The target is the ABC-type transport auxiliary lipoprotein component domain-containing protein from Bryobacterales.

Target sequence: MPKTLHTVAIPAFGNITTRYKLTDRLPEAFSREFITRTRYRVVPDPNQADAVLTGAVNNYTSFPVIFDPTTNRAAAVEVHVILQVKLTERATGKVLFDRPRLEISERYEISLDPTQYFEESDDALDRASKLVAKQVVSSVLNAF

Starting binder sequence: SFEDRLKKLFEELFEENKSKIKSEEDVNKLAREMQKTISEKMGEPLTEEQQSRFILIMLAHLPEILEILNQ

Co-folded model of the target and the binder:
């Protein structure tokens, strides 16, 4: 983020293909990352922000991975997200950061108890949103 | 229902392919291939919830999968 910019707004993310619920979680996850890792303030109105972070989710894919087949405790979900992210200076329209195809993958361990896994599916979206926010904010910060 | 159709497709594909399982790598490859095949039969990419349901059904089969791997 340039030194002259102090505030950022993070409006709702869109979808390109399938309507993913992940997009509903992303603004909050981005806001937390910006607040904790930067000196910039997050403001609710993009018309009053110095910069606006916009984007859309192109694809979300998750599948199980087994690692340690001798126990029932060692399974993970591998998550792949493809998204578009752009940071624009509001006053000038200048594009500060543009990743038209940002690919993110991570793996997280899951419970092998089917009852526990069912409850964890909402937790999976929260984990994915935090993962995306962490990597996107890192990428934005590294561009400056 | 979607869940009933998913379970049916999963069972059919699993039974059809479980003899090919020799290693953990085979299990993980099969999971990817089955999910892709189910998506194709549904006519659209799976939603997050549908993907989670697939994972749940796969986990319910883990005891059988582990028996196959331990042969």
């Amino acid at each position: 983020m340039p030194k002259t910019l102090h505030t950022v707004a993070i409006p709702a993310f869109g979808n390109i293909t399938t309507r993913y619920k992940l997009t509903d979680r992303l603004p909050e996850a981005f806001s937390r990352e910006f607040i904790t890792r930067t000196r910039y303030r997050v403001v609710p109105d993009p018309n009053q922000a110095d910069a606006v972070l916009t984007g859309a989710v192109n694809n979300y894919t998750s599948f199980p991975v087994i690692f340690d087949p001798t126990t029932n405790r060692a399974a993970a979900v591998e998550v792949h997200v493809i998204l578009q992210v752009k940071l624009t200076e509001r006053a000038t329209g200048k594009v500060l950061f543009d990743r038209p195809r940002l690919e993110i993958s991570e793996r997280y361990e899951i419970s092998l108890d089917p009852t526990q896994y069912f409850e964890e599916s909402d937790d999976a979206l929260d984990r994915a949103s935090k993962l995306v926010a962490k990597q996107v904010v890192s990428s934005v910060l590294n561009a400056f | 229902s979607f869940e009933d159709r998913l379970k049916k497709l999963f069972e059919e594909l699993f039974e059809e392919n479980k003899s090919k399982i020799k290693s953990e790598e085979d299990v993980n490859k099969l999971a990817r291939e089955m999910q892709k095949t189910i998506s194709e039969k549904m006519g659209e990419p799976l939603t997050e919830e549908q993907q989670s349901r697939f994972i749940l059904i796969m986990l319910a089969h883990l005891p059988e999968i582990l028996e196959i791997l331990n042969q």

All structures and binding effects described here are computed, not measured.

The first mutant, p.Ile55Trp in the binder's third helix, is expected to reduce affinity sharply. In the parent, the best design so far, Ile55 nestles among target Ser62, Phe63, Pro64, Val77 and Tyr117. The mutant has no reliably modelled binding mode, probably because this largely hydrophobic site cannot accommodate the shape of an indole ring.

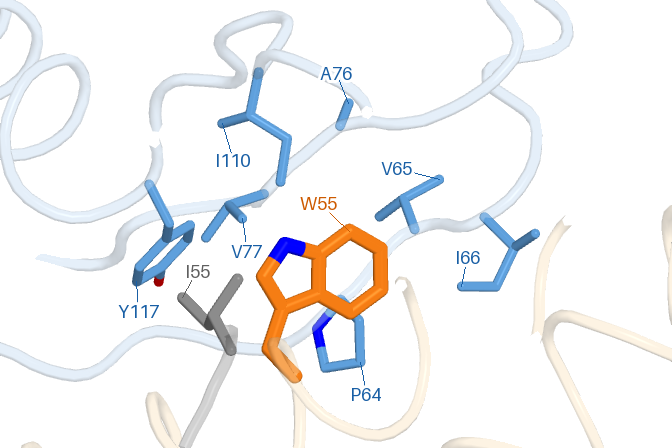
The p.Ile55Trp site near target Pro64, Val77 and Tyr117, with the old side chain gray, the new one orange and target residues blue. Only one of the repeated predictions is pictured each time, with dashes for its possible hydrogen bonds; only those that persist from model to model count as bonds in the text.

Combining p.Glu48Gln with p.Leu69Ala is expected to hurt. From a binder loop, Glu48 lies against target Tyr20, Lys21, Tyr60 and Leu125 and hydrogen-bonds to the backbone of Lys21 and Leu22. Glutamine keeps only the Tyr60 contact, suggesting that a carboxylate suits those backbone NH groups better than an amide does. Binder Ala69 also loses leucine's contact with target Pro69, so the cost may be shared.

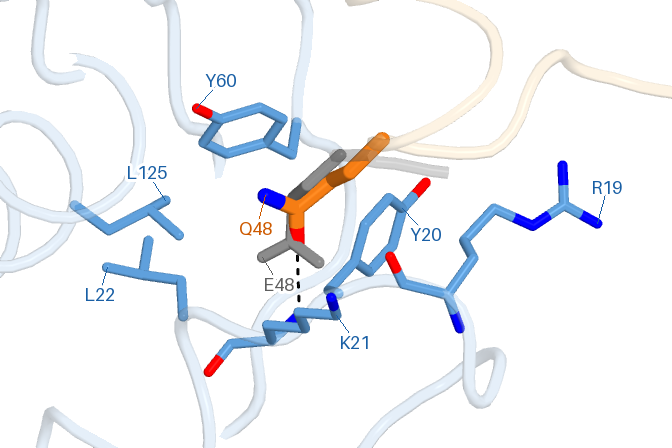
The p.Glu48Gln site with target Lys21, Leu22 and Tyr60.

The pair p.Glu48Arg and p.Leu62Ala is predicted to be very harmful, and its placement on the target is uncertain. Arginine puts a positive hydrogen-bond donor where an acceptor was, while alanine shortens a third-helix side chain that touched target Ile66 and Leu112. Either could be responsible.

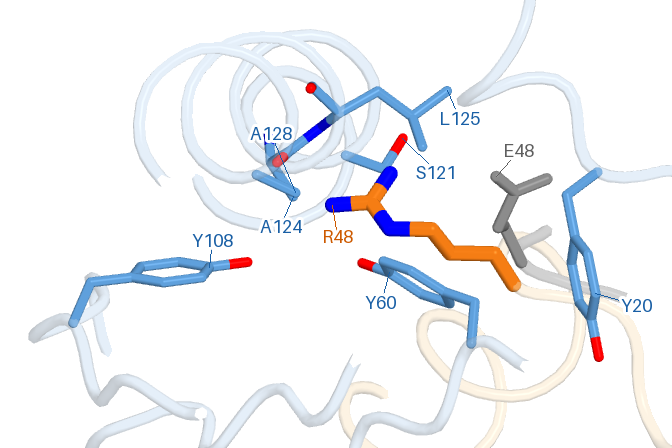
The p.Glu48Arg mutation, overlaid on the parent's pose, with target Tyr20, Tyr60 and Leu125.

On its own, p.Glu48Asn is expected to reduce affinity. Asparagine still touches target Tyr60 and Leu125 but, being shorter and neutral, apparently cannot sustain the bonds to the Lys21 and Leu22 backbone. The binder shifts, losing hydrogen bonds from its Gln51 to target Tyr60 and its Ser52 to target Tyr117. New bonds to target Phe67 and Arg19 evidently do not compensate.

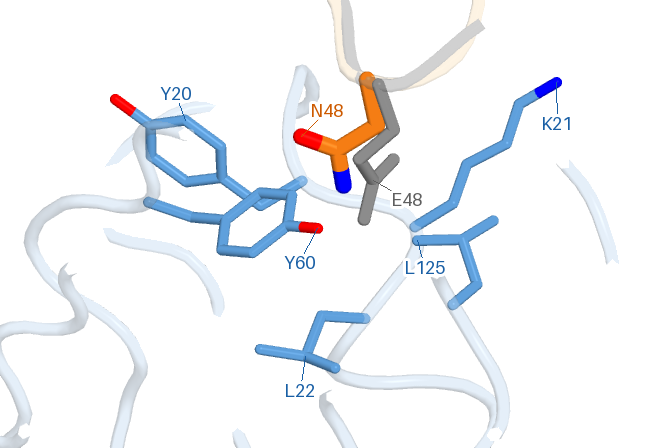
The p.Glu48Asn site with target Lys21, Leu22, Tyr60 and Leu125.

The mutation p.Leu59Thr is expected to hurt badly. In the third helix, Leu59 rests against target Ile110 and Tyr117; with threonine, no dependable complex emerges. A shorter, polar residue probably covers this hydrophobic patch poorly, and threonine is also less suited to a helix.

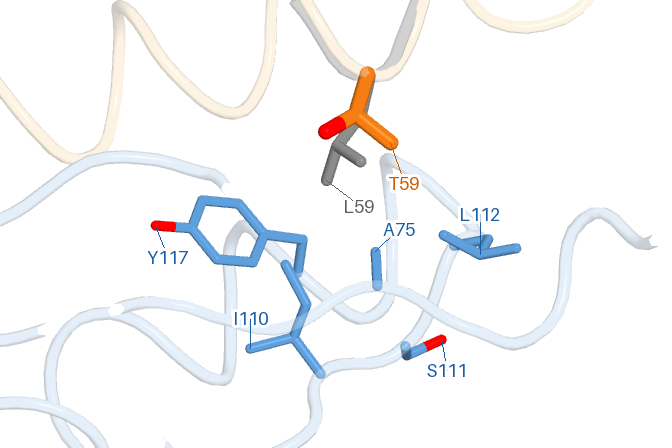
The p.Leu59Thr mutation, overlaid on the parent's pose, with target Ile110 and Tyr117.

Together, p.Glu48Asp and p.Leu62Asn are expected to reduce affinity greatly, leaving the binding mode unresolved. Aspartate retains the charge but may fall short of the target backbone at Lys21 and Leu22. Asparagine brings a polar amide to target Ile66 and Leu112, so length at binder position 48 cannot be blamed alone.

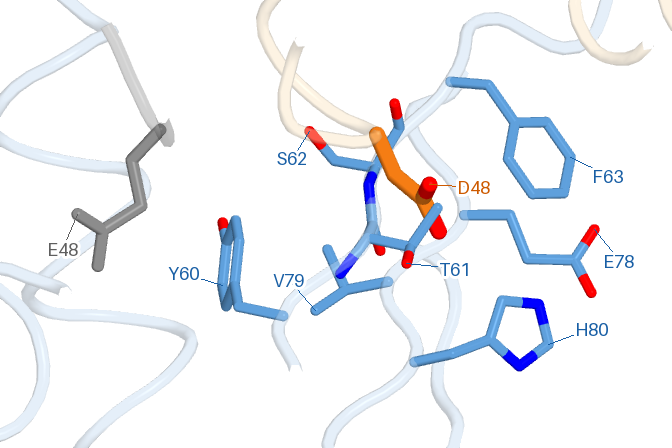
The p.Glu48Asp mutation, overlaid on the parent's pose, with target Tyr60, Thr61 and Ser62.

The mutation p.Met58Phe is expected to enhance affinity. Methionine in the third helix touches only target Pro64, whereas phenylalanine also reaches Ile66, and binder Glu24 gains contact with Ile66 too. A broad, rigid ring plausibly covers this nonpolar stretch of strand better than a flexible chain. This mutant becomes the parent.

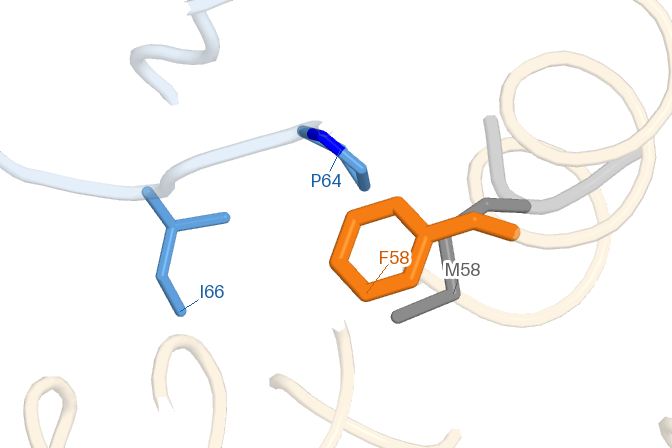
The p.Met58Phe site with target Pro64 and Ile66.

Introducing p.Asn28Trp and p.Leu62Tyr is predicted to be severely harmful. Asn28, in the second helix, touches target Val65 and Ile66 and hydrogen-bonds to the Ile66 backbone, while binder Leu62 meets target Leu112. The mutant cannot be placed with confidence; loss of the amide or crowding by either ring could explain this.

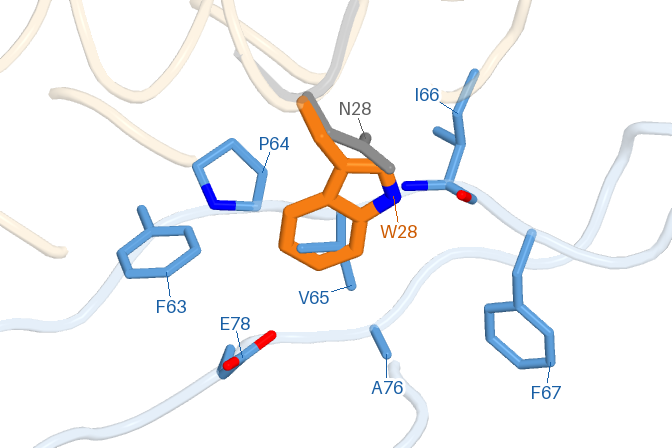
The p.Asn28Trp mutation, overlaid on the parent's pose, with target Val65 and Ile66.

The double mutant p.Glu24Ile with p.Phe58Gly is expected to hurt considerably. Isoleucine in the second helix keeps glutamate's contacts with target Ile66 and Phe67. Glycine gives up the ring's contacts with target Pro64 and Ile66, and binder Leu59 parts from target Tyr117. Lost packing and a floppier helix make glycine the likelier cause, though it is not tested alone.

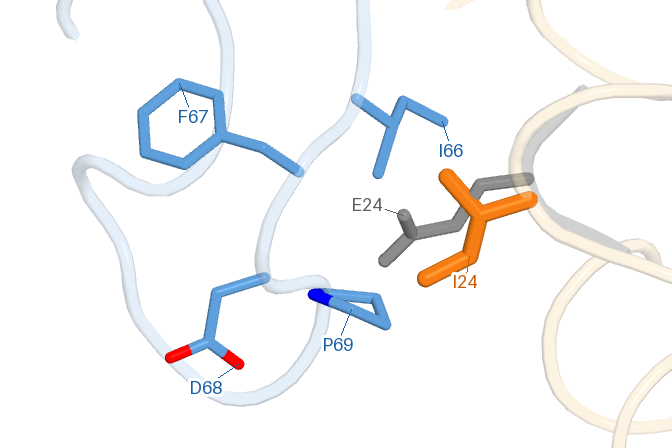
The p.Glu24Ile site with target Ile66 and Phe67.

The mutation p.Ser52Pro is expected to reduce affinity. Like serine, proline touches target Tyr117 from early in the third helix, but binder Gln51 no longer rests on target Tyr60, nor binder Leu62 on target Leu112. Proline's constrained backbone may alter how the helix sits.

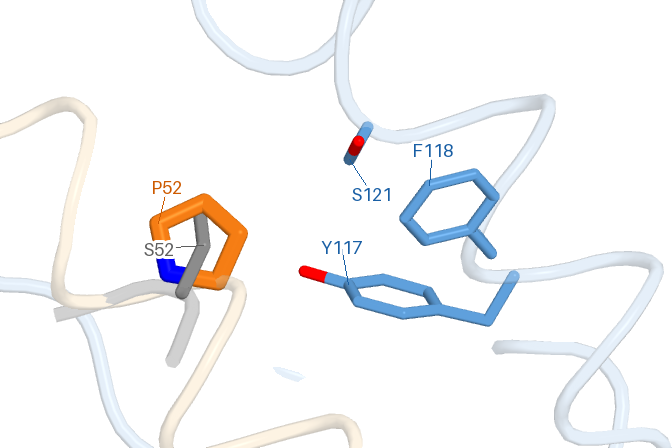
The p.Ser52Pro site with target Tyr117, Phe118 and Ser121.

For p.Gln51Phe, the change is predicted to be very harmful. Gln51, in the third helix, hydrogen-bonds to the backbone of target Tyr60 and Ser62 and to the Ser62 side chain. Phenylalanine cannot do this and instead lies against target Ser62, Phe63, Pro64 and Val77. Binder Glu48 loses its bond to target Leu22, and binder Phe54 leaves target Pro64. Hydrophobic contact seems a poor substitute for hydrogen bonds along this strand.

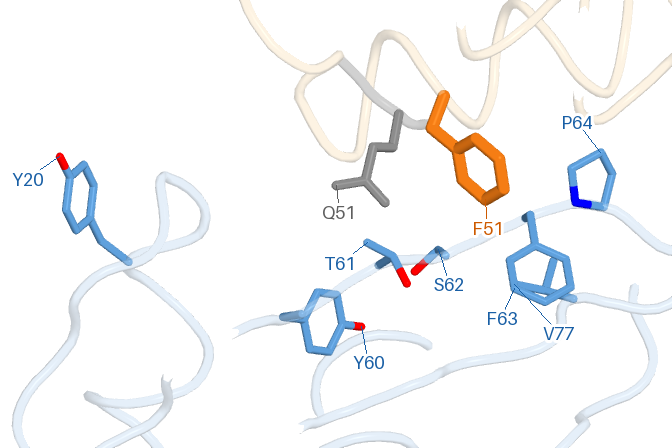
The p.Gln51Phe site with target Tyr60, Ser62 and Pro64.

The aromatic exchange p.Phe54Trp is expected to reduce affinity markedly. Either ring touches target Pro64 from the third helix, but with tryptophan, binder Phe58 loses target Ile66 and binder Gln51 no longer lies against target Tyr60. The extra bulk may push its neighbors out of position.

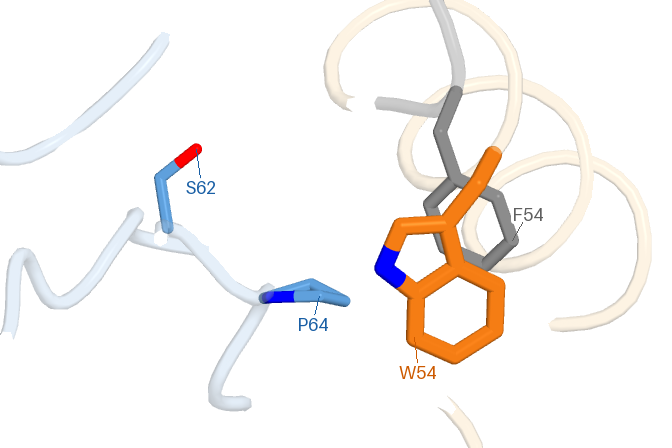
The p.Phe54Trp site with target Ser62 and Pro64.

Pairing p.Glu49Gln with p.Ile55Leu is expected to hurt severely, with no trustworthy placement of the binder. Glu49, in the binder's loop, has no persistent target contact in this parent, which casts suspicion on position 55. The site around target Pro64, Val77 and Tyr117 may need isoleucine's branching as well as its size, although the charge change could contribute.

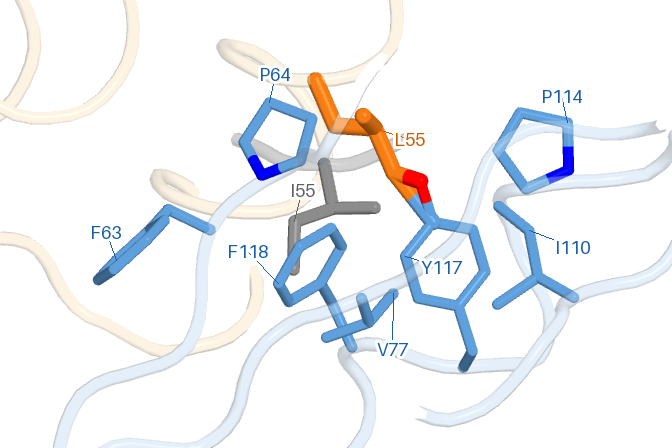
The p.Ile55Leu site with target Pro64, Val77 and Tyr117.

The combination of p.Ser52Pro and p.Ala60Leu is expected to enhance affinity greatly. Proline only grazes target Tyr117 and Ser121, while leucine in the third helix reaches target Pro114, with which alanine had no lasting contact. Binder Glu49 gains a salt bridge to target Lys21, though binder Ile55 loses target Ser62. Since proline alone is predicted to be harmful in the same parent, the gain appears to come from leucine's added hydrophobic contact, alone or in concert with proline. Both mutations pass into the new parent.

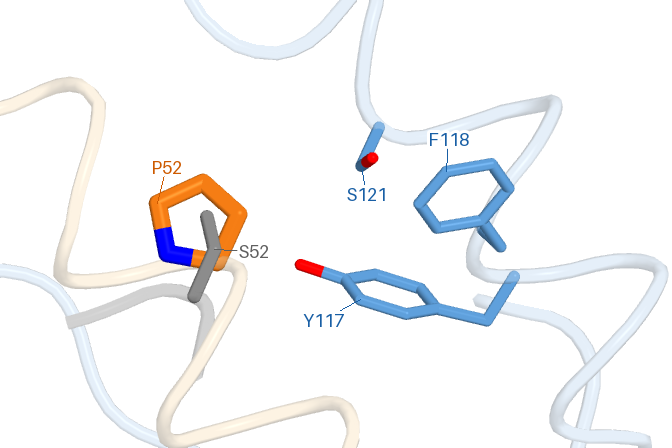
The p.Ser52Pro site with target Tyr117, Phe118 and Ser121.

A mutant carrying p.Lys20Glu and p.Leu66Lys is predicted to be highly harmful. Position 20, in the first helix, makes no stable target contact either way. Leu66, in the third, lies against target Arg73, whereas lysine merely brushes target Leu112. Binder Glu24 loses its salt bridge to target Arg73, and binder Val27 leaves target Ile66. Repulsion between the new lysine and Arg73 is a plausible, unproven cause.

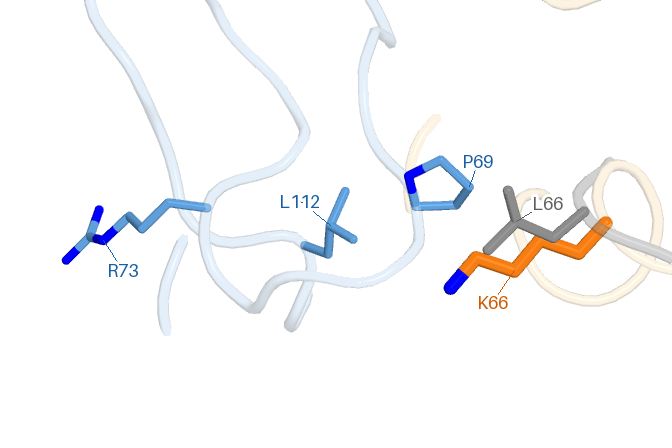
The p.Leu66Lys site with target Pro69, Arg73 and Leu112.

Together, p.Pro52Ala and p.Ile55Phe are expected to reduce affinity steeply, and no credible binding mode remains. Binder Pro52 makes only glancing contact, whereas Ile55 sits among target Phe63, Pro64, Val77 and Tyr117. The results with tryptophan and leucine suggest another shape mismatch, though alanine's share is unknown.

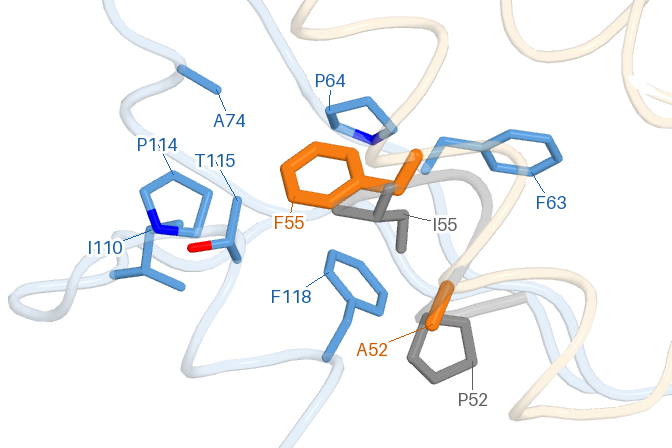
The p.Ile55Phe and p.Pro52Ala mutations with target Phe63, Pro64 and Phe118.

The mutation p.Leu56Thr is expected to hurt greatly. From the third helix, leucine covers target Pro114, Tyr117 and Phe118; threonine loses Pro114 and only skims the aromatic rings. This face of the target helix seems to need a longer nonpolar side chain.

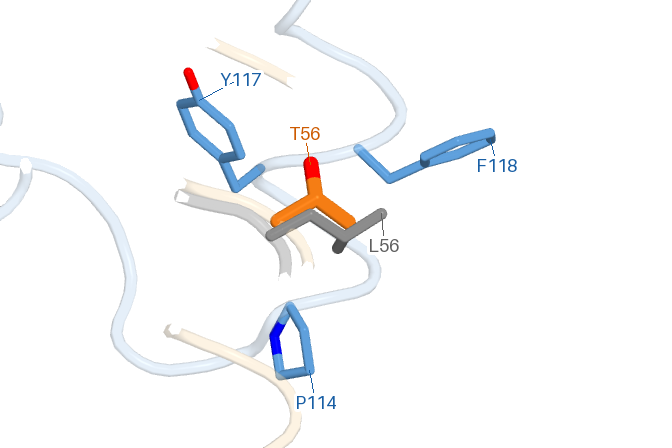
The p.Leu56Thr site with target Pro114, Tyr117 and Phe118.

The pair p.Glu24Arg and p.Leu60Met is predicted to be harmless, with no clear gain, so the parent stays. Methionine preserves the contact with target Pro114. Arginine touches target Ile66 and Pro69, giving up the salt bridge to Arg73 but removing a like-charge pairing with Asp68, effects that may cancel. Binder Leu66 also loses contact with target Arg73.

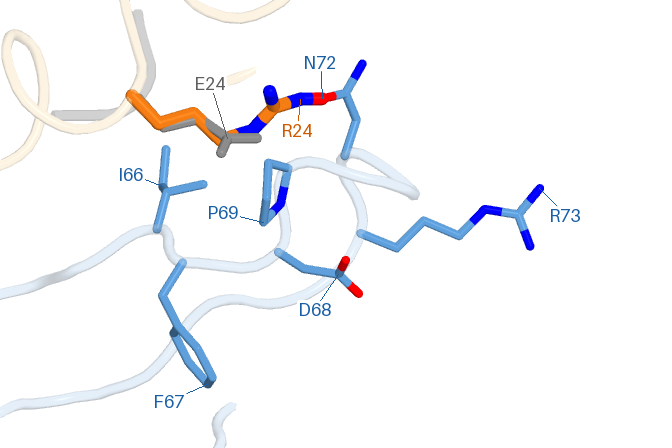
The p.Glu24Arg site with target Ile66, Asp68, Pro69 and Arg73.

The best design overall carries p.Ser52Pro, p.Met58Phe and p.Ala60Leu. Its interface is modelled with confidence, and its predicted affinity is far above that of the starting binder.

Final binder sequence: SFEDRLKKLFEELFEENKSKIKSEEDVNKLAREMQKTISEKMGEPLTEEQQPRFILIFLLHLPEILEILNQ

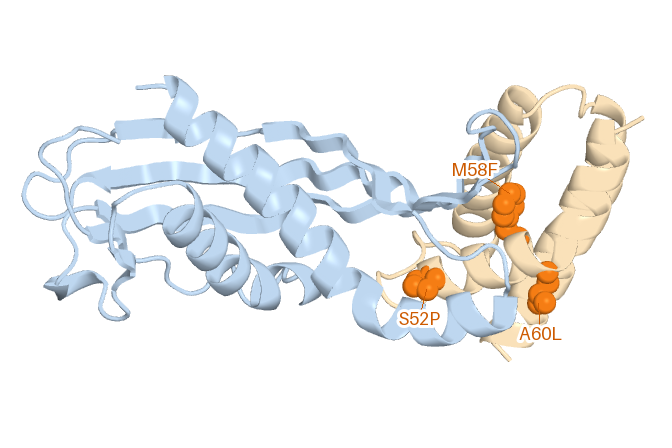
The final complex, with the target pale blue, the binder pale orange and side chains that differ from the start as orange spheres.

The predictions favor a closely fitted hydrophobic face on the binder's third helix: Ile55 between target Pro64, Val77 and Tyr117, Phe54 and Phe58 along the target strand at Pro64, and Leu56 and Leu59 against the target helix bearing Tyr117. Binder position 60 benefits from a nonpolar side chain long enough to reach target Pro114. They also favor polar anchors, with binder Glu48 bonding to the backbone of target Lys21 and Leu22, and binder Gln51 to target Tyr60 and Ser62. Binder Asn28, Leu62 and Leu66 seem worth keeping, though they are changed only in pairs, while position 24 appears more tolerant.

The changes to avoid, by these predictions, are bulkier rings at binder positions 54 and 55, small polar residues at 56 and 59, replacement of either polar anchor, and proline at 52 without the accompanying change at 60.